# Changes to a minibinder against a Kutzneria carrier domain-containing protein

Target, a carrier domain-containing protein from Kutzneria (possibly a single domain of it): MSSISEQTYQELASVILQCGGITVSIHRLSHRGTTFADIGVDSLGMLAVVRELEHRRRVDLGATAAQDCRTPHQLMSRLCEACDGEV

Starting minibinder: SRLKRLFRELARQASREILLNFLKKVLRFPRQEYRKGPSRETAEVIRTLEKIVGSGEPHDYVDEVEAMFGSPAFDPETITALEGTIADNIRRLQ

The predicted pose of the binder on its target:
């Protein structure tokens, strides 16, 4: 549950590139101290990333997810929890 | 509206490159909306933004961009995020 797979971070890297034009390694994304600000993803970019993940996974991450999740780990944890709750 | 006021202020202060980069970021949102559910309204917003960006002369289209922010292709969350981004850009120009 708390363990985030490499495949999940691969998807996040793809979404960040698609939505923000930013290339970032899976290693950097998976580091617990890395923030989206460190990567160069601003608040507008966060909204785009969250919406793309919601679309791909067909889940609702919550109205405040873009503001609440300051790190890739926080966002992926929320995504995994939302997906685990689906039937 | 606050977004319209902030956008006009950005357009007044920003170079061509800064304003173009902002509009490229704006374009992401109607593109995402179109993928979720294609509509003529969203397609027209995309077409208009692509034309303005492609022209390289965004200052010629301030009124058109301002009007575009009233489109249903921009939901309240997107409007709020755009306002924040514009405010940040204006601060950096000062």

All structures, and the effect of each change on binding, were computed rather than measured.

## Helices 1, 4 and 5 of the binder

From what the model said, Q13->R, in helix 1 of the binder, likely had little or no effect on binding. Neither glutamine nor arginine made a persistent contact with the target, so the added charge presumably had no partner there. The starting design remained the incumbent, the best design so far and the basis for the next variant.

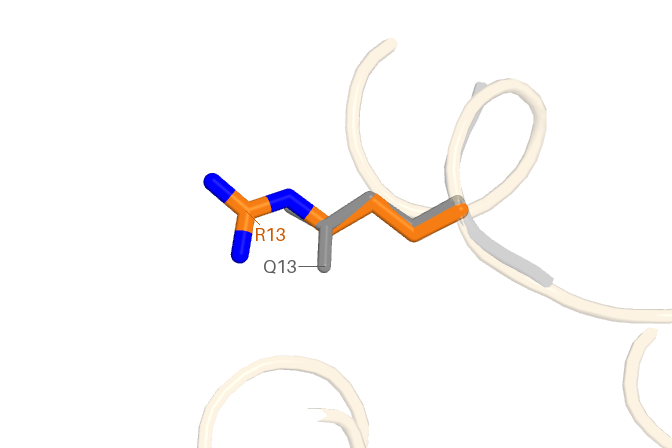
Q13->R, with the old binder laid onto the new pose, the old side chain gray and the new one orange; target residues, blue in close-ups, are too distant to be drawn. In every panel, a dashed line is a polar contact in that particular model; a bond that most other predictions lack is treated as absent in the text.

Scoring A81->Q, in helix 5, suggested poorer binding to the target. A81 had only grazed target L44 and L47, and the variant could not be placed reliably. A longer, polar side chain may have fitted badly beside these leucines. Alanine was retained.

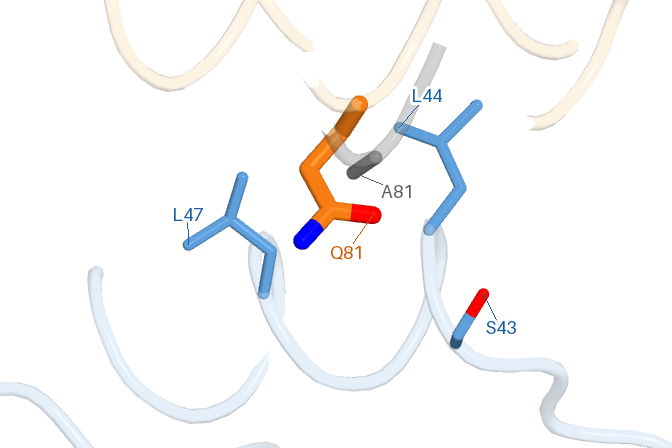
A81->Q with target S43, L44 and L47.

There was reason to expect that E66->A/T78->V made binding stronger. Position 66, in helix 4, had no lasting target contact in either form. In helix 5, the hydrogen bond from T78 to target R51 gave way to light contact between valine and target L47 and R51. Elsewhere, binder E33 gained a salt bridge to R51, binder K25 settled against target L44, and binder K36 came near the like charge of R51. A nonpolar residue may have suited the neighborhood of L47, but neither change was tested alone. Both were carried forward in the new incumbent.

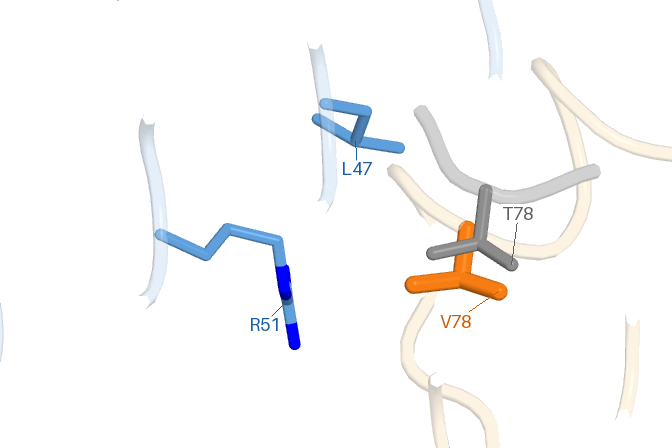
T78->V with target L47 and R51.

## Around target L44, L47 and R51

The model indicated that F29->D/K36->H, both in helix 2, likely diminished binding greatly. F29 had rested on target L44, L47 and A48, while K36 lay against target H55 and near R51. No dependable complex emerged for the variant. Placing a carboxylate on a hydrophobic patch was a plausible cause, although the histidine's share could not be separated. The pair was discarded.

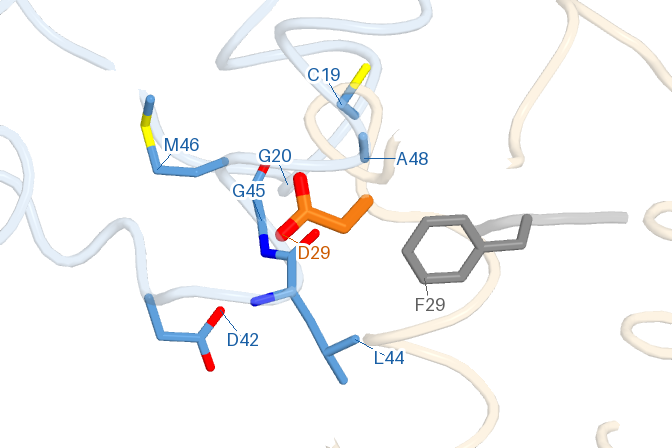
F29->D, laid onto the earlier design's pose, with target residues including D42, L44 and A48.

Scoring E33->D/T85->L suggested poorer binding. In the incumbent, E33 of helix 2 formed a salt bridge with target R51, and T85 of helix 5 touched target L44. The variant's placement was uncertain. The shorter aspartate may have fallen short of the arginine, or the larger leucine may have crowded L44. Neither change was kept.

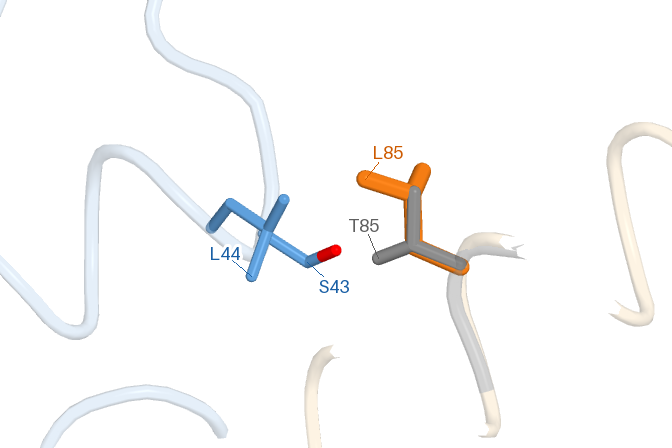
T85->L, laid onto the earlier design's pose, with target S43 and L44.

There was reason to expect that K36->L made binding much weaker. Leucine removed the positive charge near target R51 and might have been expected to preserve the contact with target H55, yet the model found no convincing arrangement of the two proteins. The contacts did not explain this loss, and the incumbent stood.

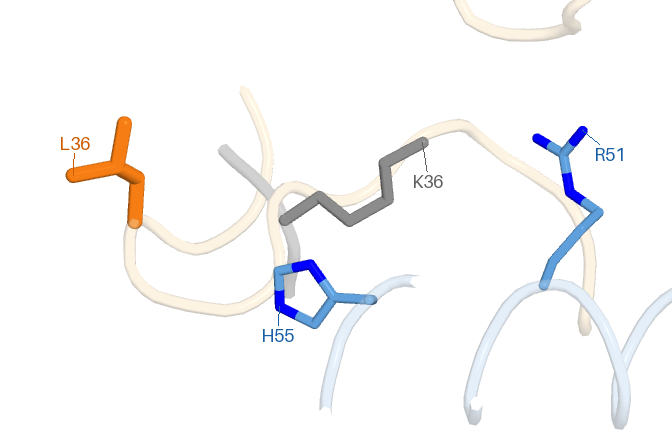
K36->L, laid onto the earlier design's pose, with target R51 and H55.

According to the model, A81->I likely diminished binding. The alanine's glancing contact with target L44 and L47 gave way to a poorly defined complex. Since nonpolar isoleucine fared like polar glutamine, limited room seemed a better explanation than polarity. A81 was again retained.

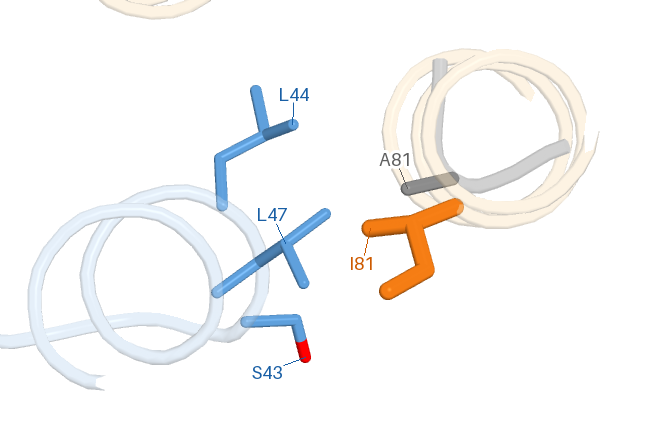
A81->I with target S43, L44 and L47.

## Binder helix 2 along target A48 to H55

Scoring Q32->N pointed to poorer binding. Q32 had lain against target A48 and hydrogen-bonded to its backbone. Asparagine carries the same amide on a chain one methylene shorter and may have failed to reach, although the variant's pose was too uncertain to confirm this. The change was dropped.

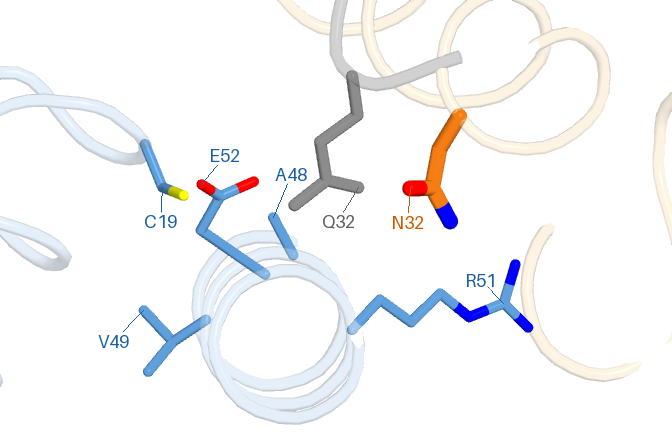
Q32->N with target residues including A48, R51 and E52.

Q32->R was also expected to make binding weaker. Arginine gave up the contacts with target A48 and instead lay along target E52, forming a salt bridge. Binder R35 lost its own bridge to E52, so the new ion pair apparently only replaced an existing one. Binder V78 gained packing against target L47, and binder A81 against L44 and L47, while binder K25 left L44 and binder K36 moved away from target R51. The incumbent kept Q32.

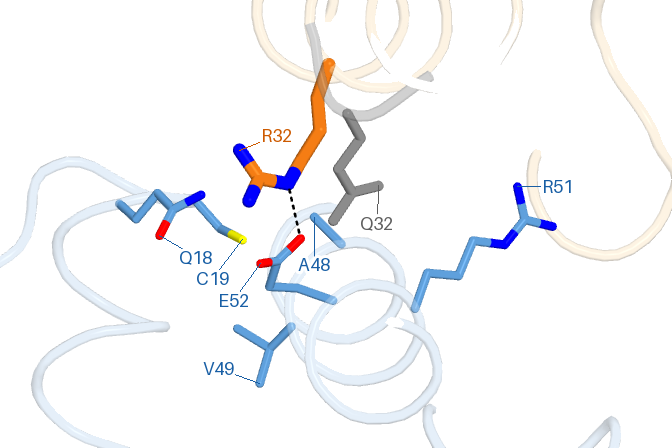
Q32->R with target residues including C19, A48 and E52.

From what the model said, K36->Y likely enhanced binding greatly. Lysine had touched target H55 with its charge close to target R51, whereas tyrosine hydrogen-bonded to R51 through its own backbone, and the binder shifted on the target. Binder R28, P30 and A81 gained packing against target G20, A48 and L44, respectively. Binder K25 lost its contact with L44, and binder R28 and Q32 lost their hydrogen bonds to the backbones of target C19 and A48.

Relief of charge repulsion seemed insufficient as an explanation, because leucine had also removed the charge. The aromatic, partly polar side chain may instead have favored the new seating. This variant became the incumbent.

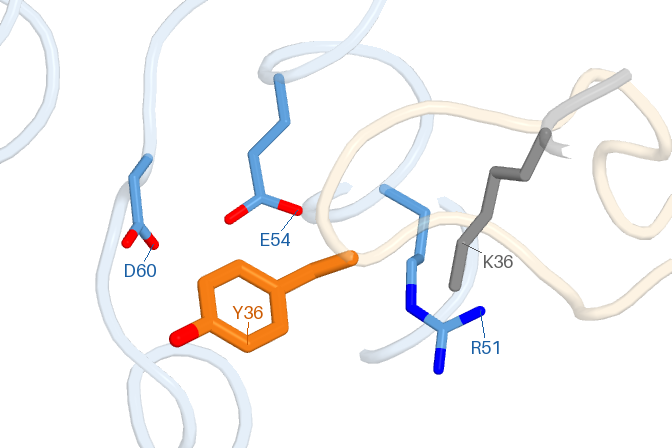
K36->Y, with the old binder laid onto the new pose, beside target R51, E54 and D60.

## Target Q18 to G21 and the surface from D42 to H55

Scoring R28->K, in helix 2, suggested poorer binding. R28 had nestled against target C19, G20 and G21, where a helix runs into a loop, while lysine merely brushed these residues and Q18. Charge was conserved, so the reach and flat guanidinium group of arginine probably mattered. R28 was retained.

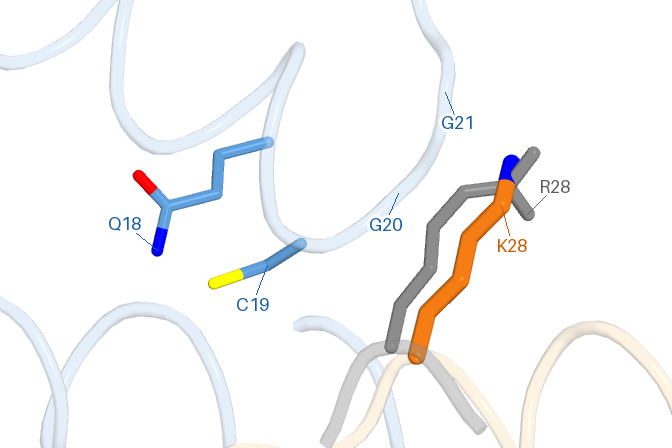
R28->K with target Q18, C19, G20 and G21.

There was reason to expect that Y36->L/E77->G made binding much weaker. Both original residues had engaged target R51, Y36 through its backbone and E77, in helix 5, through a salt bridge. The variant had no well-defined binding mode. Glycine removed the carboxylate and may have loosened the helix, but leucine at position 36 had already fared badly, so the loss could not be assigned to either change. Both were discarded.

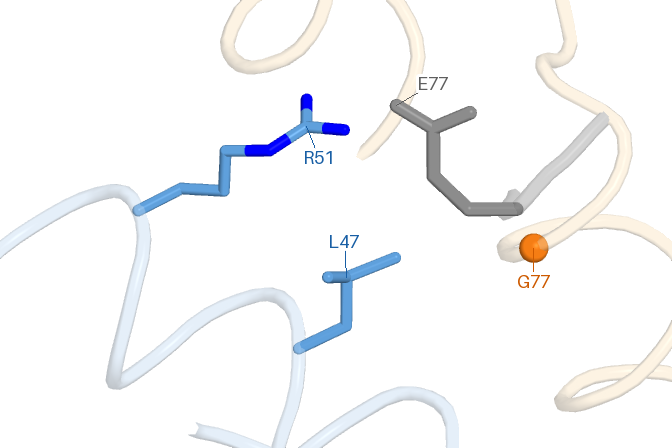
E77->G, laid onto the earlier design's pose, with target L47 and R51.

The model indicated that F29->T likely diminished binding sharply. The phenyl ring had spanned target L44, L47, A48 and R51, and without it the binder could not be positioned with any certainty. Small, polar threonine probably left much of this surface uncovered. This single change implicated F29 directly, and phenylalanine stayed.

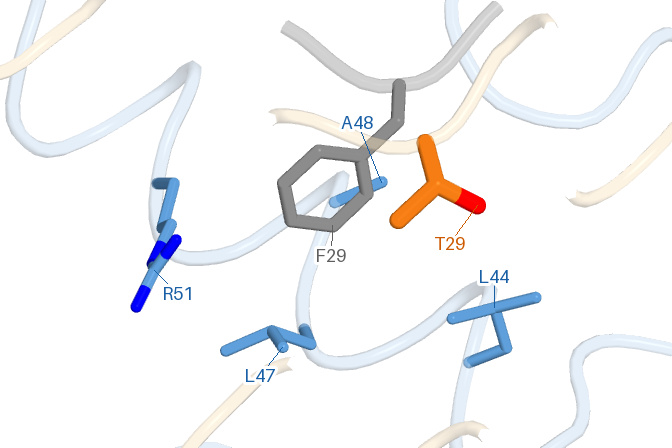
F29->T with target L44, L47, A48 and R51.

Scoring L82->F, in helix 5, suggested far poorer binding. L82 had made a hydrophobic contact with target L44, and the variant yielded no trustworthy complex. As both side chains are nonpolar, the likely problem was the fit of a larger, rigid ring, either against the target or within the binder. The change was not kept.

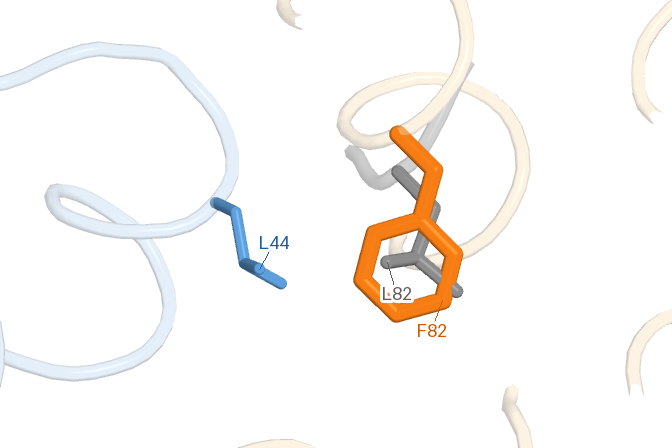
L82->F, laid onto the earlier design's pose, with target L44.

R28->A was expected to make binding weaker. Where arginine had lain across target C19, G20 and G21, alanine maintained no contact. Together with the lysine variant, this suggested that the end of this target helix favored a long side chain with a broad tip. The incumbent was unchanged.

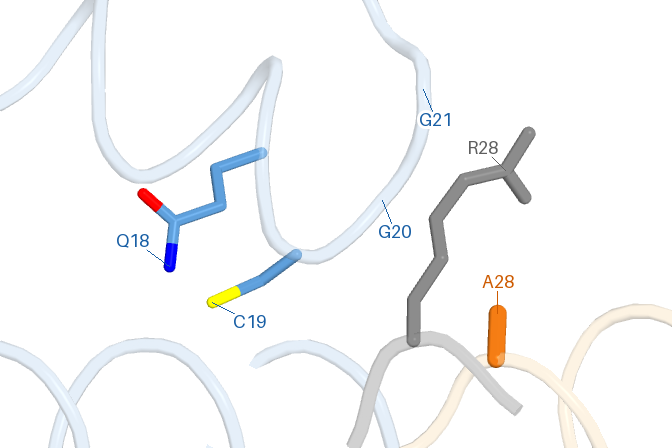
R28->A with target Q18, C19, G20 and G21.

According to the model, K25->A, in helix 2, likely diminished binding greatly. K25 had formed a salt bridge with D42, in a target loop just before the hydrophobic patch. Alanine could offer no such pairing, and the variant's orientation was unresolved, suggesting that the bridge helped hold the binder in register. K25 was retained.

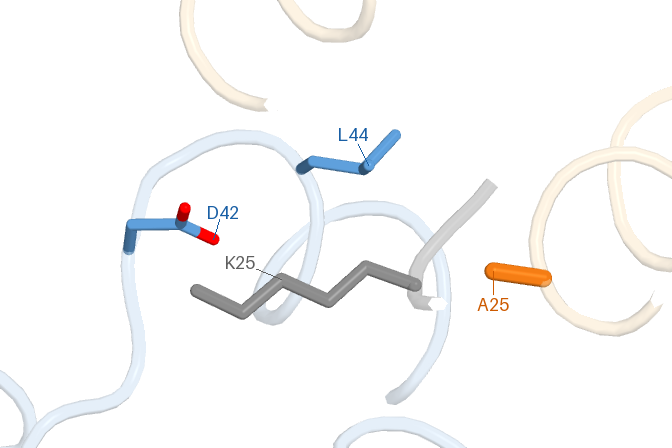
K25->A with target D42 and L44.

Scoring K25->G/Y34->V, both in helix 2, suggested far poorer binding. The changes removed the lysine paired with target D42 and a ring that leaned on target H55, and no reliable complex was obtained. Given the alanine variant, losing K25 could have been enough, so the importance of Y34 remained open. Neither change was carried forward.

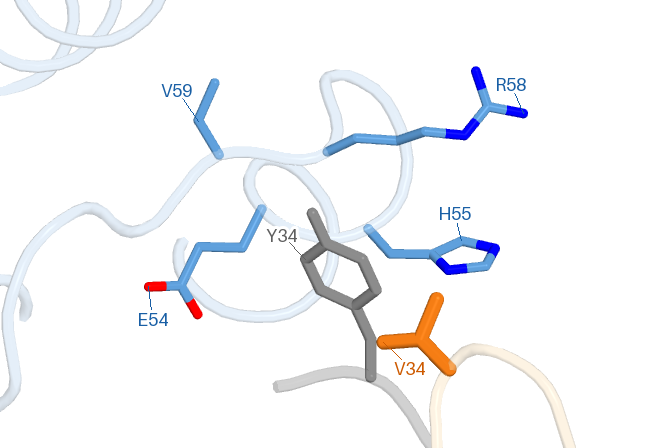
Y34->V, laid onto the earlier design's pose, with target E54, H55, R58 and V59.

There was reason to expect that F29->K/A81->E made binding much weaker. F29 had covered target L44, L47, A48 and R51. A81 by now sat against the same leucines, with its backbone hydrogen-bonded to target S43. The model could not settle on a pose for the variant, plausibly because burying charged groups on a largely nonpolar surface is costly. The two effects were not separable, and the incumbent stood.

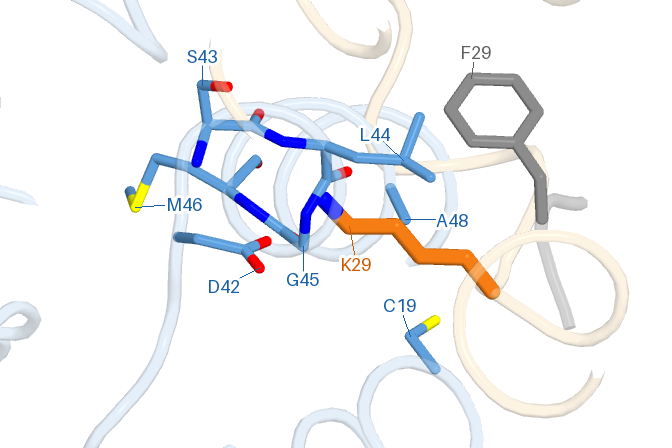
F29->K, laid onto the earlier design's pose, with target residues including D42, L44 and A48.

From what the model said, P30->Y, in helix 2, likely enhanced binding greatly. Proline had touched target C19 and A48, whereas tyrosine made no sustained target contact. The gains appeared at neighboring binder positions: R28 formed a hydrogen bond to the backbone of target Q18, and Q32 recovered its packing against target A48 and its hydrogen bond to that residue's backbone. Proline lacks the amide hydrogen needed for regular helical bonding, so its replacement may have let helix 2 present these side chains better. Whether tyrosine in particular was needed was not tested. The change was kept.

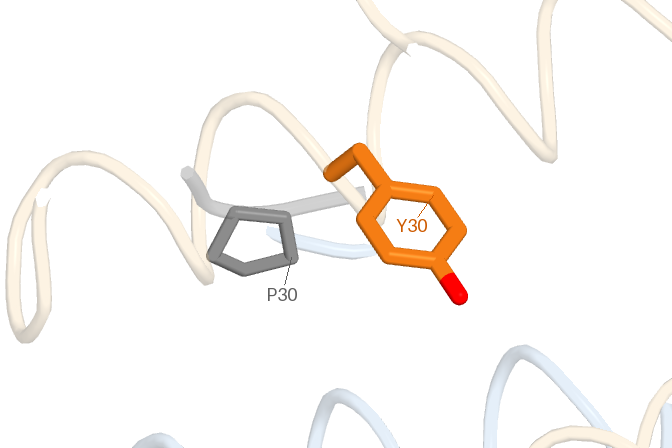
P30->Y, with the old binder laid onto the new pose and no target residue near enough to be drawn.

## The interface as a whole

The best design overall carried P30->Y/K36->Y/E66->A/T78->V. It was predicted to bind far better than the starting design, and its interface was modelled with confidence.

Final minibinder: SRLKRLFRELARQASREILLNFLKKVLRFYRQEYRYGPSRETAEVIRTLEKIVGSGEPHDYVDEVAAMFGSPAFDPEVITALEGTIADNIRRLQ

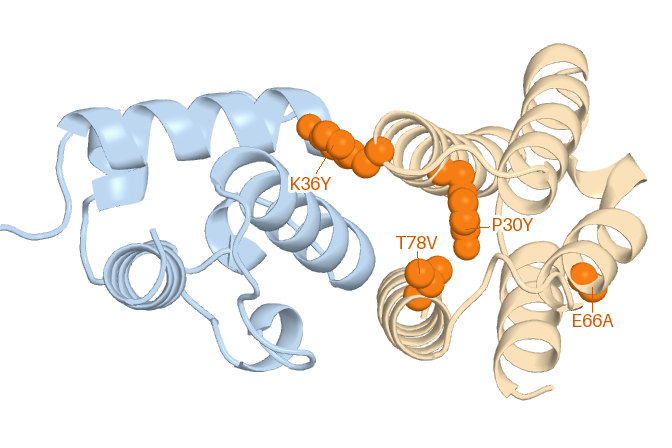
The whole final complex, with the target pale blue, the binder pale orange and the side chains that differ from the start as orange spheres.

The predictions favored a closely fitted nonpolar cover for target L44, L47 and A48. On the binder, this meant a large aromatic ring at F29, a small side chain at A81 and aliphatic residues at V78 and L82. Binder T85 bordered the patch, hydrogen-bonding to target D42 and the backbone of L44.

Around this center, the favored binder offered a positive K25 to target D42, and acidic E33, D75 and E77 to target R51. Long hydrogen-bond donors, R28 and Q32, reached the target backbone at Q18 and A48. Tyrosine was the preferred residue of those tried at position 36, and in the final model it hydrogen-bonded to target E52 and lay against E52 and H55.

The predictions argued against polar or charged replacements for F29, added bulk at positions 81 and 82, removal of K25, shorter side chains at 28 and 32, arginine at 32 and leucine at 36. They also favored tyrosine over proline at position 30, apparently for its effect on the helix that carried much of the interface.